Q: The target is acylphosphatase from Bacillus pumilus: MIHYHAIITGRVQGVGFRYFVQGEAVNRGMKGWVRNTDEGHVELKVEGEQQEVLDFLKTVRKGSPFSKVTDMQMEQLPEFAHYQDFRIKG

The starting nanobody, numbered sequentially along its chain, is: EVQLVESGGGLVQPGRSLTLSCAASGFTISGYAVGWYRQAPGKQRELVAAIESEGTGYVDSVKGRFTISRDNAKNSIYLQMNSLRPEDTALYYCAIWRPLRDSSGEYYTKNYWGQGTQVTVSS

A: All structures and binding outcomes here are computed predictions, not measurements.

Q: What does Y58F/T109P do to the nanobody?

A: It is predicted to diminish binding sharply. In CDR3, T109 lies against target I88, pairs backbones with it and hydrogen-bonds to the backbone of target G90, while Y58 in CDR2 only grazes target P65 and F66. The candidate cannot be placed reliably. Proline lacks a backbone NH and could spoil the pairing, though neither swap is isolated. The starting design remains the template, the best so far and the base for further swaps.

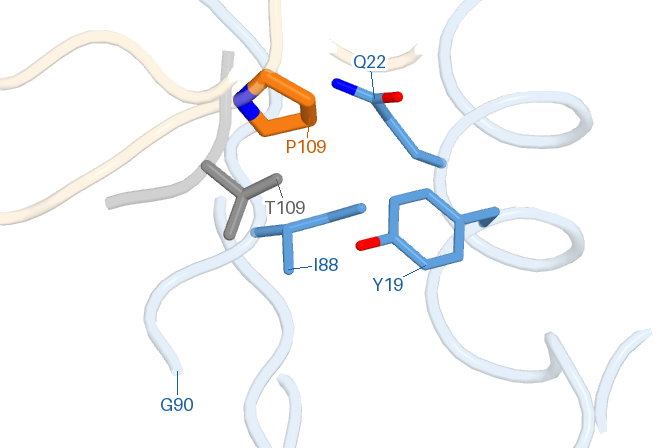
T109P is shown with target Y19, Q22, I88 and G90, the old side chain gray, the new one orange and the target residues blue. Throughout, dashed lines are the polar contacts of just the one model drawn; the discussion ignores those that don't recur across predictions.

Q: How does A33P/E52D fare?

A: The modelled interface deteriorates. A33 in CDR1 rests on target Y19. E52 in CDR2 touches target G14 and Y19, hydrogen-bonds to Y19 and the V15 and G16 backbone, and forms a salt bridge with R18. The shorter aspartate may not reach all these partners, but the docking is uncertain and proline may contribute.

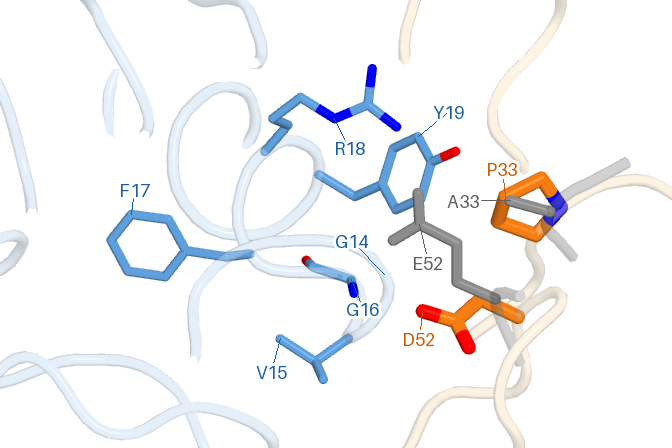
E52D and A33P are shown beside target G14 through Y19.

Q: And E52D/N111Y?

A: Predicted binding diminishes greatly. The well-connected E52 is shortened again, and N111 in CDR3, which only brushes target Q22, becomes a bulky aromatic. No dependable complex emerges to separate their effects.

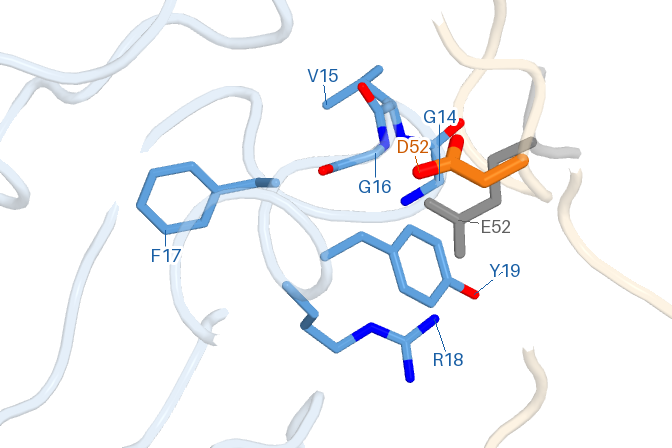
E52D is overlaid on the template's pose near target G14 through Y19.

Q: What happens with A33I/Y108R?

A: The modelled interface deteriorates badly. Binder A33 sits against target Y19, and Y108 in CDR3 against target R87. Isoleucine might crowd the first site and arginine might repel the second, but without a trustworthy pose both are inferences.

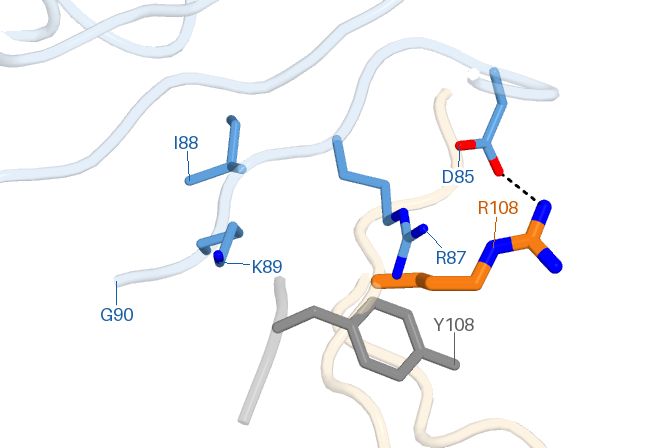
Y108R appears with target D85 and R87 through G90.

Q: What about D102N alone?

A: This swap is predicted to diminish binding. D102 in CDR3 forms a salt bridge with target R87, on a strand. Asparagine is similar in size but neutral, so the charge probably matters, although the candidate's placement is uncertain.

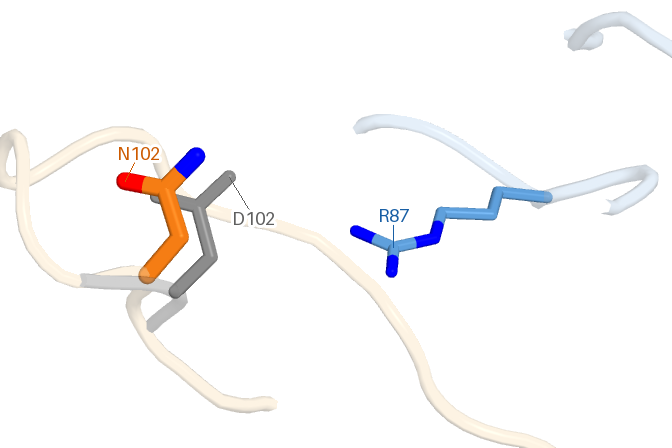
D102N is shown with target R87.

Q: How does G57Q/E106M compare?

A: It brings a large deterioration in the modelled interface. G57 in CDR2 skims target F66, and E106 in CDR3 skims target K89. Such faint contacts do not explain the result, and the new side chains cannot be located with confidence.

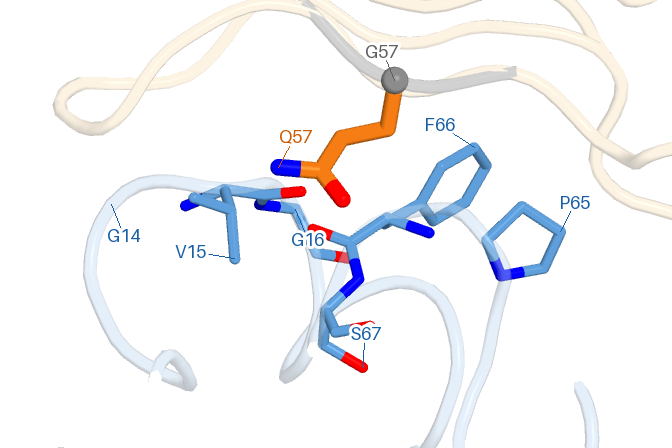
G57Q is laid onto the template's pose near target G14 through G16, P65 and F66.

Q: What comes of A33L/G57K?

A: Binding is predicted to diminish steeply, and no reliable arrangement is found. Two very small binder residues grow, one against target Y19 and the other at the edge of target F66. Crowding is plausible at either site.

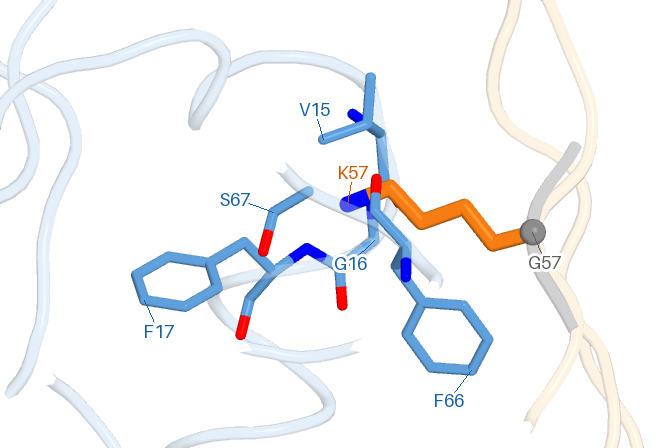
G57K is overlaid on the template's pose beside target V15 through F17, F66 and S67.

Q: And A33K/G55P?

A: Here too the modelled interface deteriorates severely. A long, charged lysine replaces the methyl facing target Y19, and proline restricts CDR2 where G55 lightly meets target G14. Either could be disruptive, but the geometry is too uncertain to say.

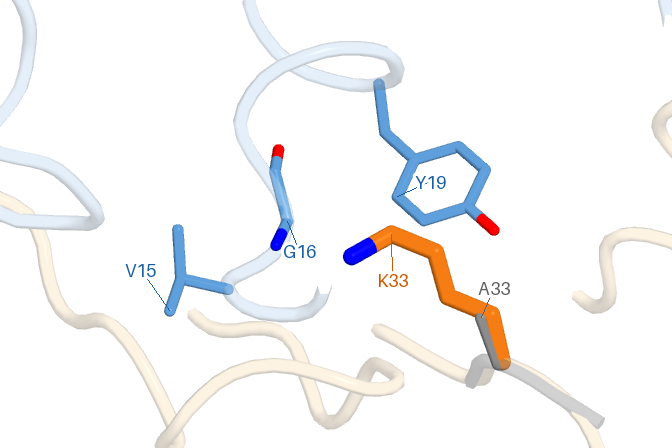
A33K is laid onto the template's pose with target V15, G16 and Y19.

Q: What does T109F do?

A: It is predicted to boost binding, and this candidate becomes the template. F109 keeps threonine's backbone pairing and contact with target I88, and lies against G90 instead of hydrogen-bonding to it. Elsewhere, binder E52 loses its hydrogen bond to target Y19. The ring's broader nonpolar surface seems to outweigh both losses.

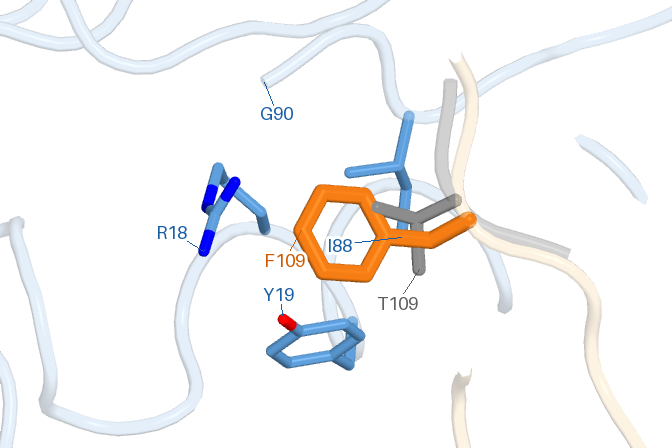
T109F is shown among target R18, Y19, I88 and G90.

Q: How does E52D alone behave on this template?

A: The modelled interface deteriorates. Aspartate keeps the salt bridge to target R18, but gives up packing with G14, G16 and Y19 and the hydrogen bonds to the V15 and G16 backbone. Binder E54 also loses its backbone bond to target G14, while binder V59 gains contact with target F66. The position appears to need glutamate's reach as well as its charge.

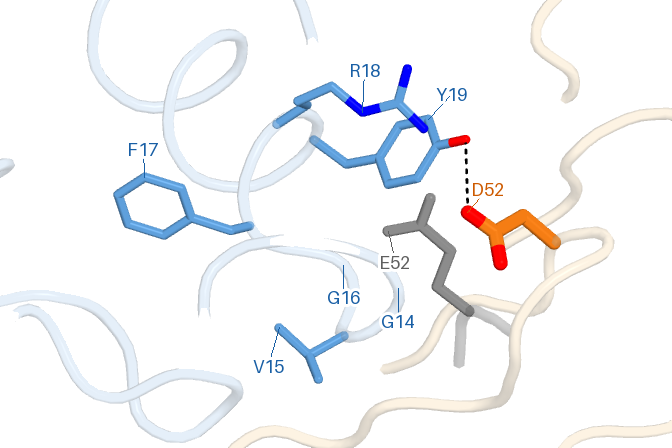
E52D appears beside target G14 through Y19.

Q: What about S53H?

A: Predicted binding is essentially unchanged, so the template stays. S53 in CDR2 hardly meets target G14, and histidine finds no lasting partner. Binder E54 loses its backbone bond and packing with target G14, which suggests those contacts are dispensable.

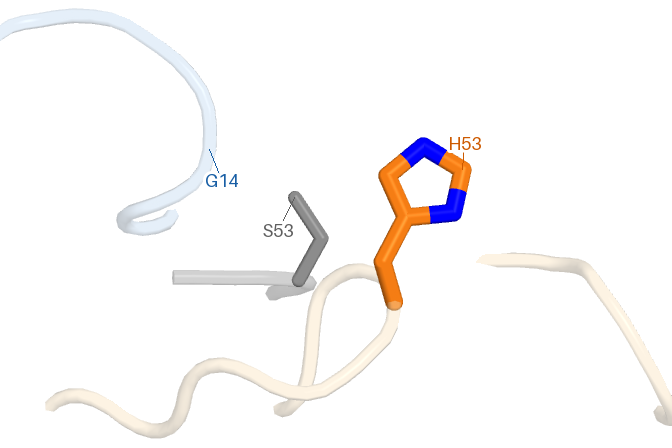
S53H is shown with target G14.

Q: And D102N, now alongside F109?

A: Again it is predicted to diminish binding. This time the change is visible: the salt bridge to target R87 gives way to a glancing contact. That supports a need for negative charge here.

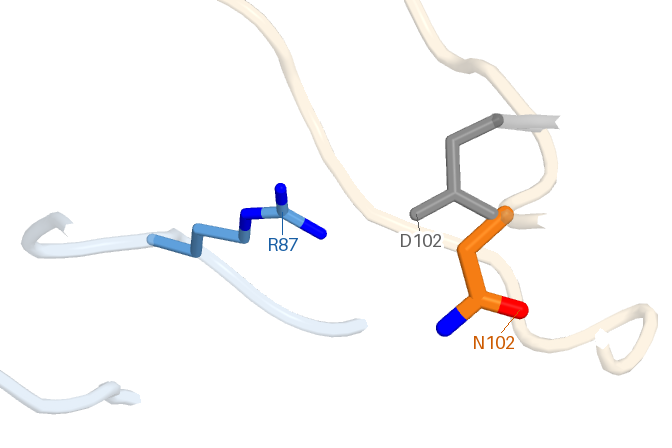
D102N appears opposite target R87.

Q: What does Y58W change?

A: The modelled interface holds about level, and the swap is not kept. In this template binder Y58 leans on target F66, and tryptophan does likewise. Binder F109 gains contact with target K89, while binder E54 lets go of target G14. The larger ring offers no evident advantage.

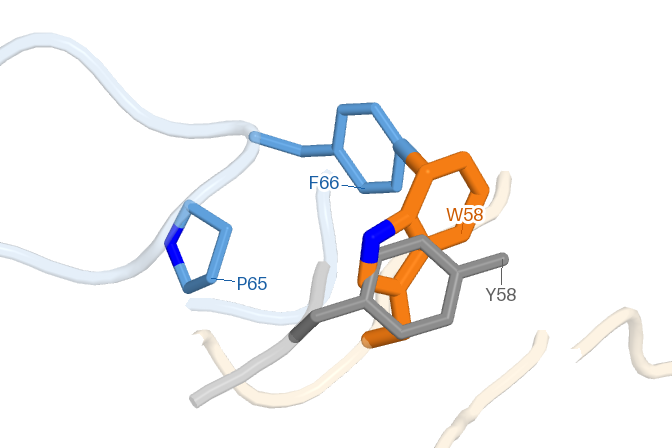
Y58W is shown with target P65 and F66.

Q: How does A50I/Y58L fare?

A: The modelled interface improves greatly, and both swaps enter the template. A50 in CDR2 has no consistent partner, whereas isoleucine reaches target G16, Y19 and F66. Binder L58 only grazes target P65 and F66, giving up tyrosine's closer packing. Isoleucine plausibly fills a hydrophobic gap between the target's helix and loops, but neither swap appears alone, so the credit belongs to the pair.

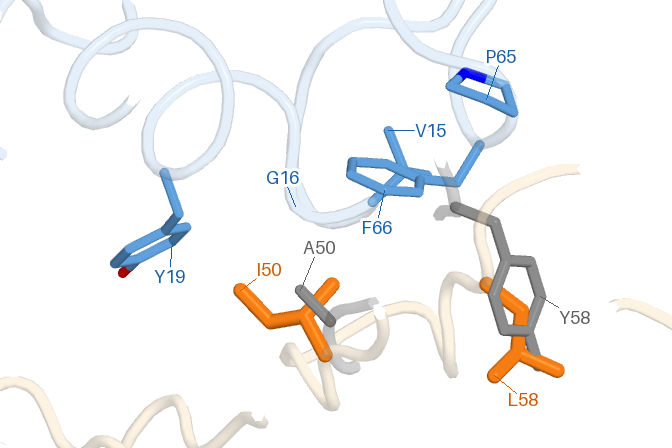
A50I and Y58L appear with target V15, G16, Y19, P65 and F66.

Q: What happens with G55N?

A: It is predicted to boost binding and is carried forward. Where glycine scarcely reaches target G14, asparagine hydrogen-bonds to that residue's backbone, while binder E54 loses its own bond and packing there. An amide suits exposed loop backbone and may offer a better hold on the same spot.

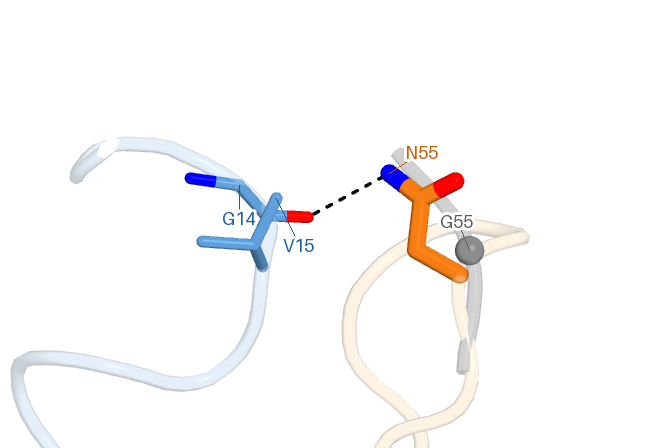
G55N is shown beside target G14 and V15.

Q: And L58W/F109V?

A: Predicted binding diminishes markedly. Binder position 58 stays at the fringe of target P65 and F66, and V109 retains the backbone pairing and packing with target I88. The contacts therefore leave the drop unexplained. Losing phenylalanine's surface is one possibility, but tryptophan, though tolerated earlier, may fit this template less well.

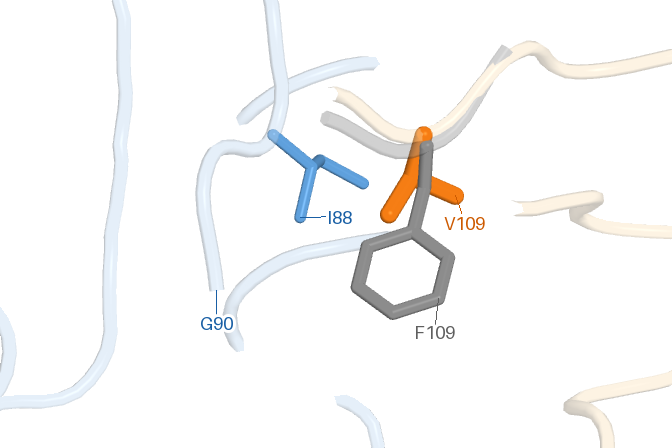
F109V appears with target I88 and G90.

Q: What does G57T do?

A: The modelled interface deteriorates sharply. Threonine settles against target F66, which glycine only skims, but binder I50 loses target G16 and F66, and binder E52 loses its packing with target G14. A side chain here seems to displace more useful neighbours, consistent with the candidates containing G57Q and G57K.

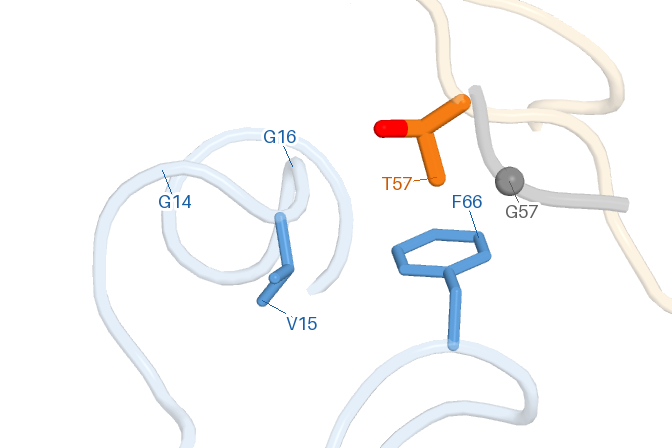
G57T is shown among target G14, V15, G16 and F66.

Q: How about F109S/N111L?

A: The pair is predicted to diminish binding substantially. Binder S109 still pairs with and touches target I88, and L111, like asparagine, just brushes target Q22. Binder Y107 even regains a backbone bond and packing with target G90. These contacts do not account for the loss, although replacing the ring at 109 is again a suspect.

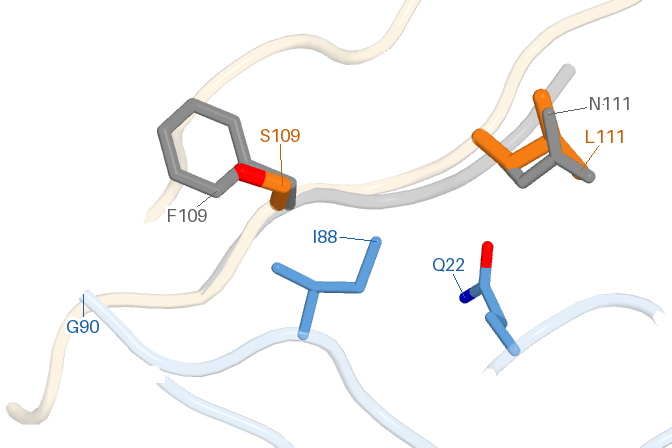
F109S and N111L appear with target Q22, I88 and G90.

Q: What comes of Y108D?

A: The modelled interface deteriorates heavily. Aspartate stays against target R87 and adds a salt bridge, and binder L47 gains contact with target F20, so the contacts alone would suggest otherwise. Perhaps tyrosine's flat ring suits arginine better, or a second acid adds little when binder D102 already pairs with that charge.

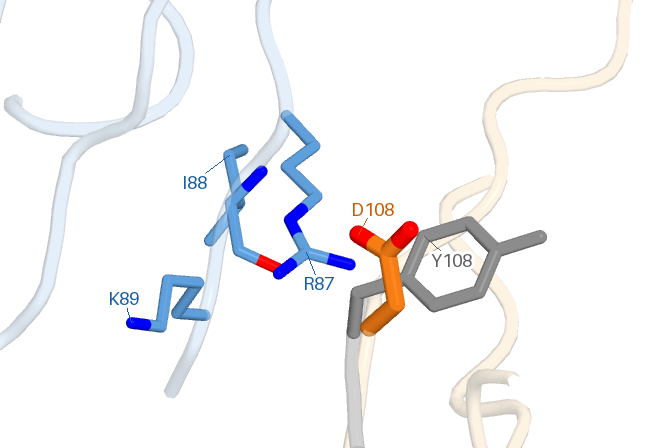
Y108D is shown beside target R87, I88 and K89.

Q: Which candidate ranks highest overall?

A: The one carrying A50I/G55N/Y58L/T109F. Its interface is modelled with confidence, and together the swaps are predicted to boost binding greatly over the start. Its sequence is: EVQLVESGGGLVQPGRSLTLSCAASGFTISGYAVGWYRQAPGKQRELVAIIESENTGLVDSVKGRFTISRDNAKNSIYLQMNSLRPEDTALYYCAIWRPLRDSSGEYYFKNYWGQGTQVTVSS

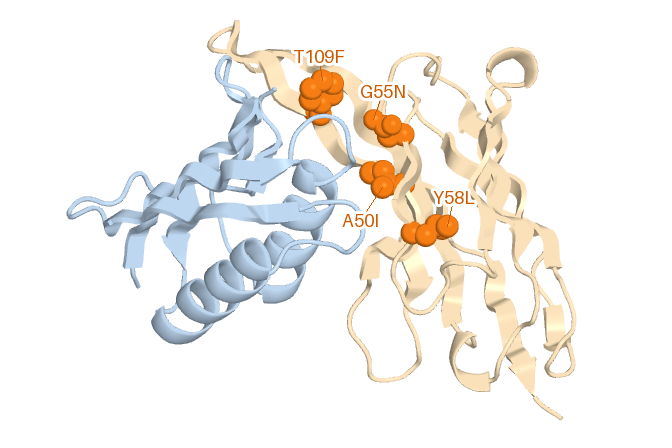
The whole final complex shows the target in pale blue and the binder in pale orange, with the side chains of A50I/G55N/Y58L/T109F as orange spheres.

Q: What does this target want from a binder?

A: Around the target's G14 to Y19 stretch and F66, the predictions favor a full-length glutamate at binder position 52, a hydrogen-bonding asparagine at 55, and hydrophobic isoleucine at 50, accompanied by leucine at 58. Binder A33, L47 and W97 also gather around target Y19, with W97 hydrogen-bonding to target Q22. In the framework, Q44 and R45 bond to target N27, and D60 rests on target P65.

Along target R87 to G90, they favor an acid at binder 102 and tyrosine at 108 for R87, plus phenylalanine at 109 with its backbone paired to I88. Binder E106 adds a salt bridge to target K89 in the final model.

They disfavor shortening binder E52, neutralizing D102, putting an acid at 108 or giving G57 a side chain. Replacing A33, or placing proline or a small residue at 109, also looks unfavorable, though that evidence comes only from paired swaps. An added contact is expected to help most when it leaves the main packing intact.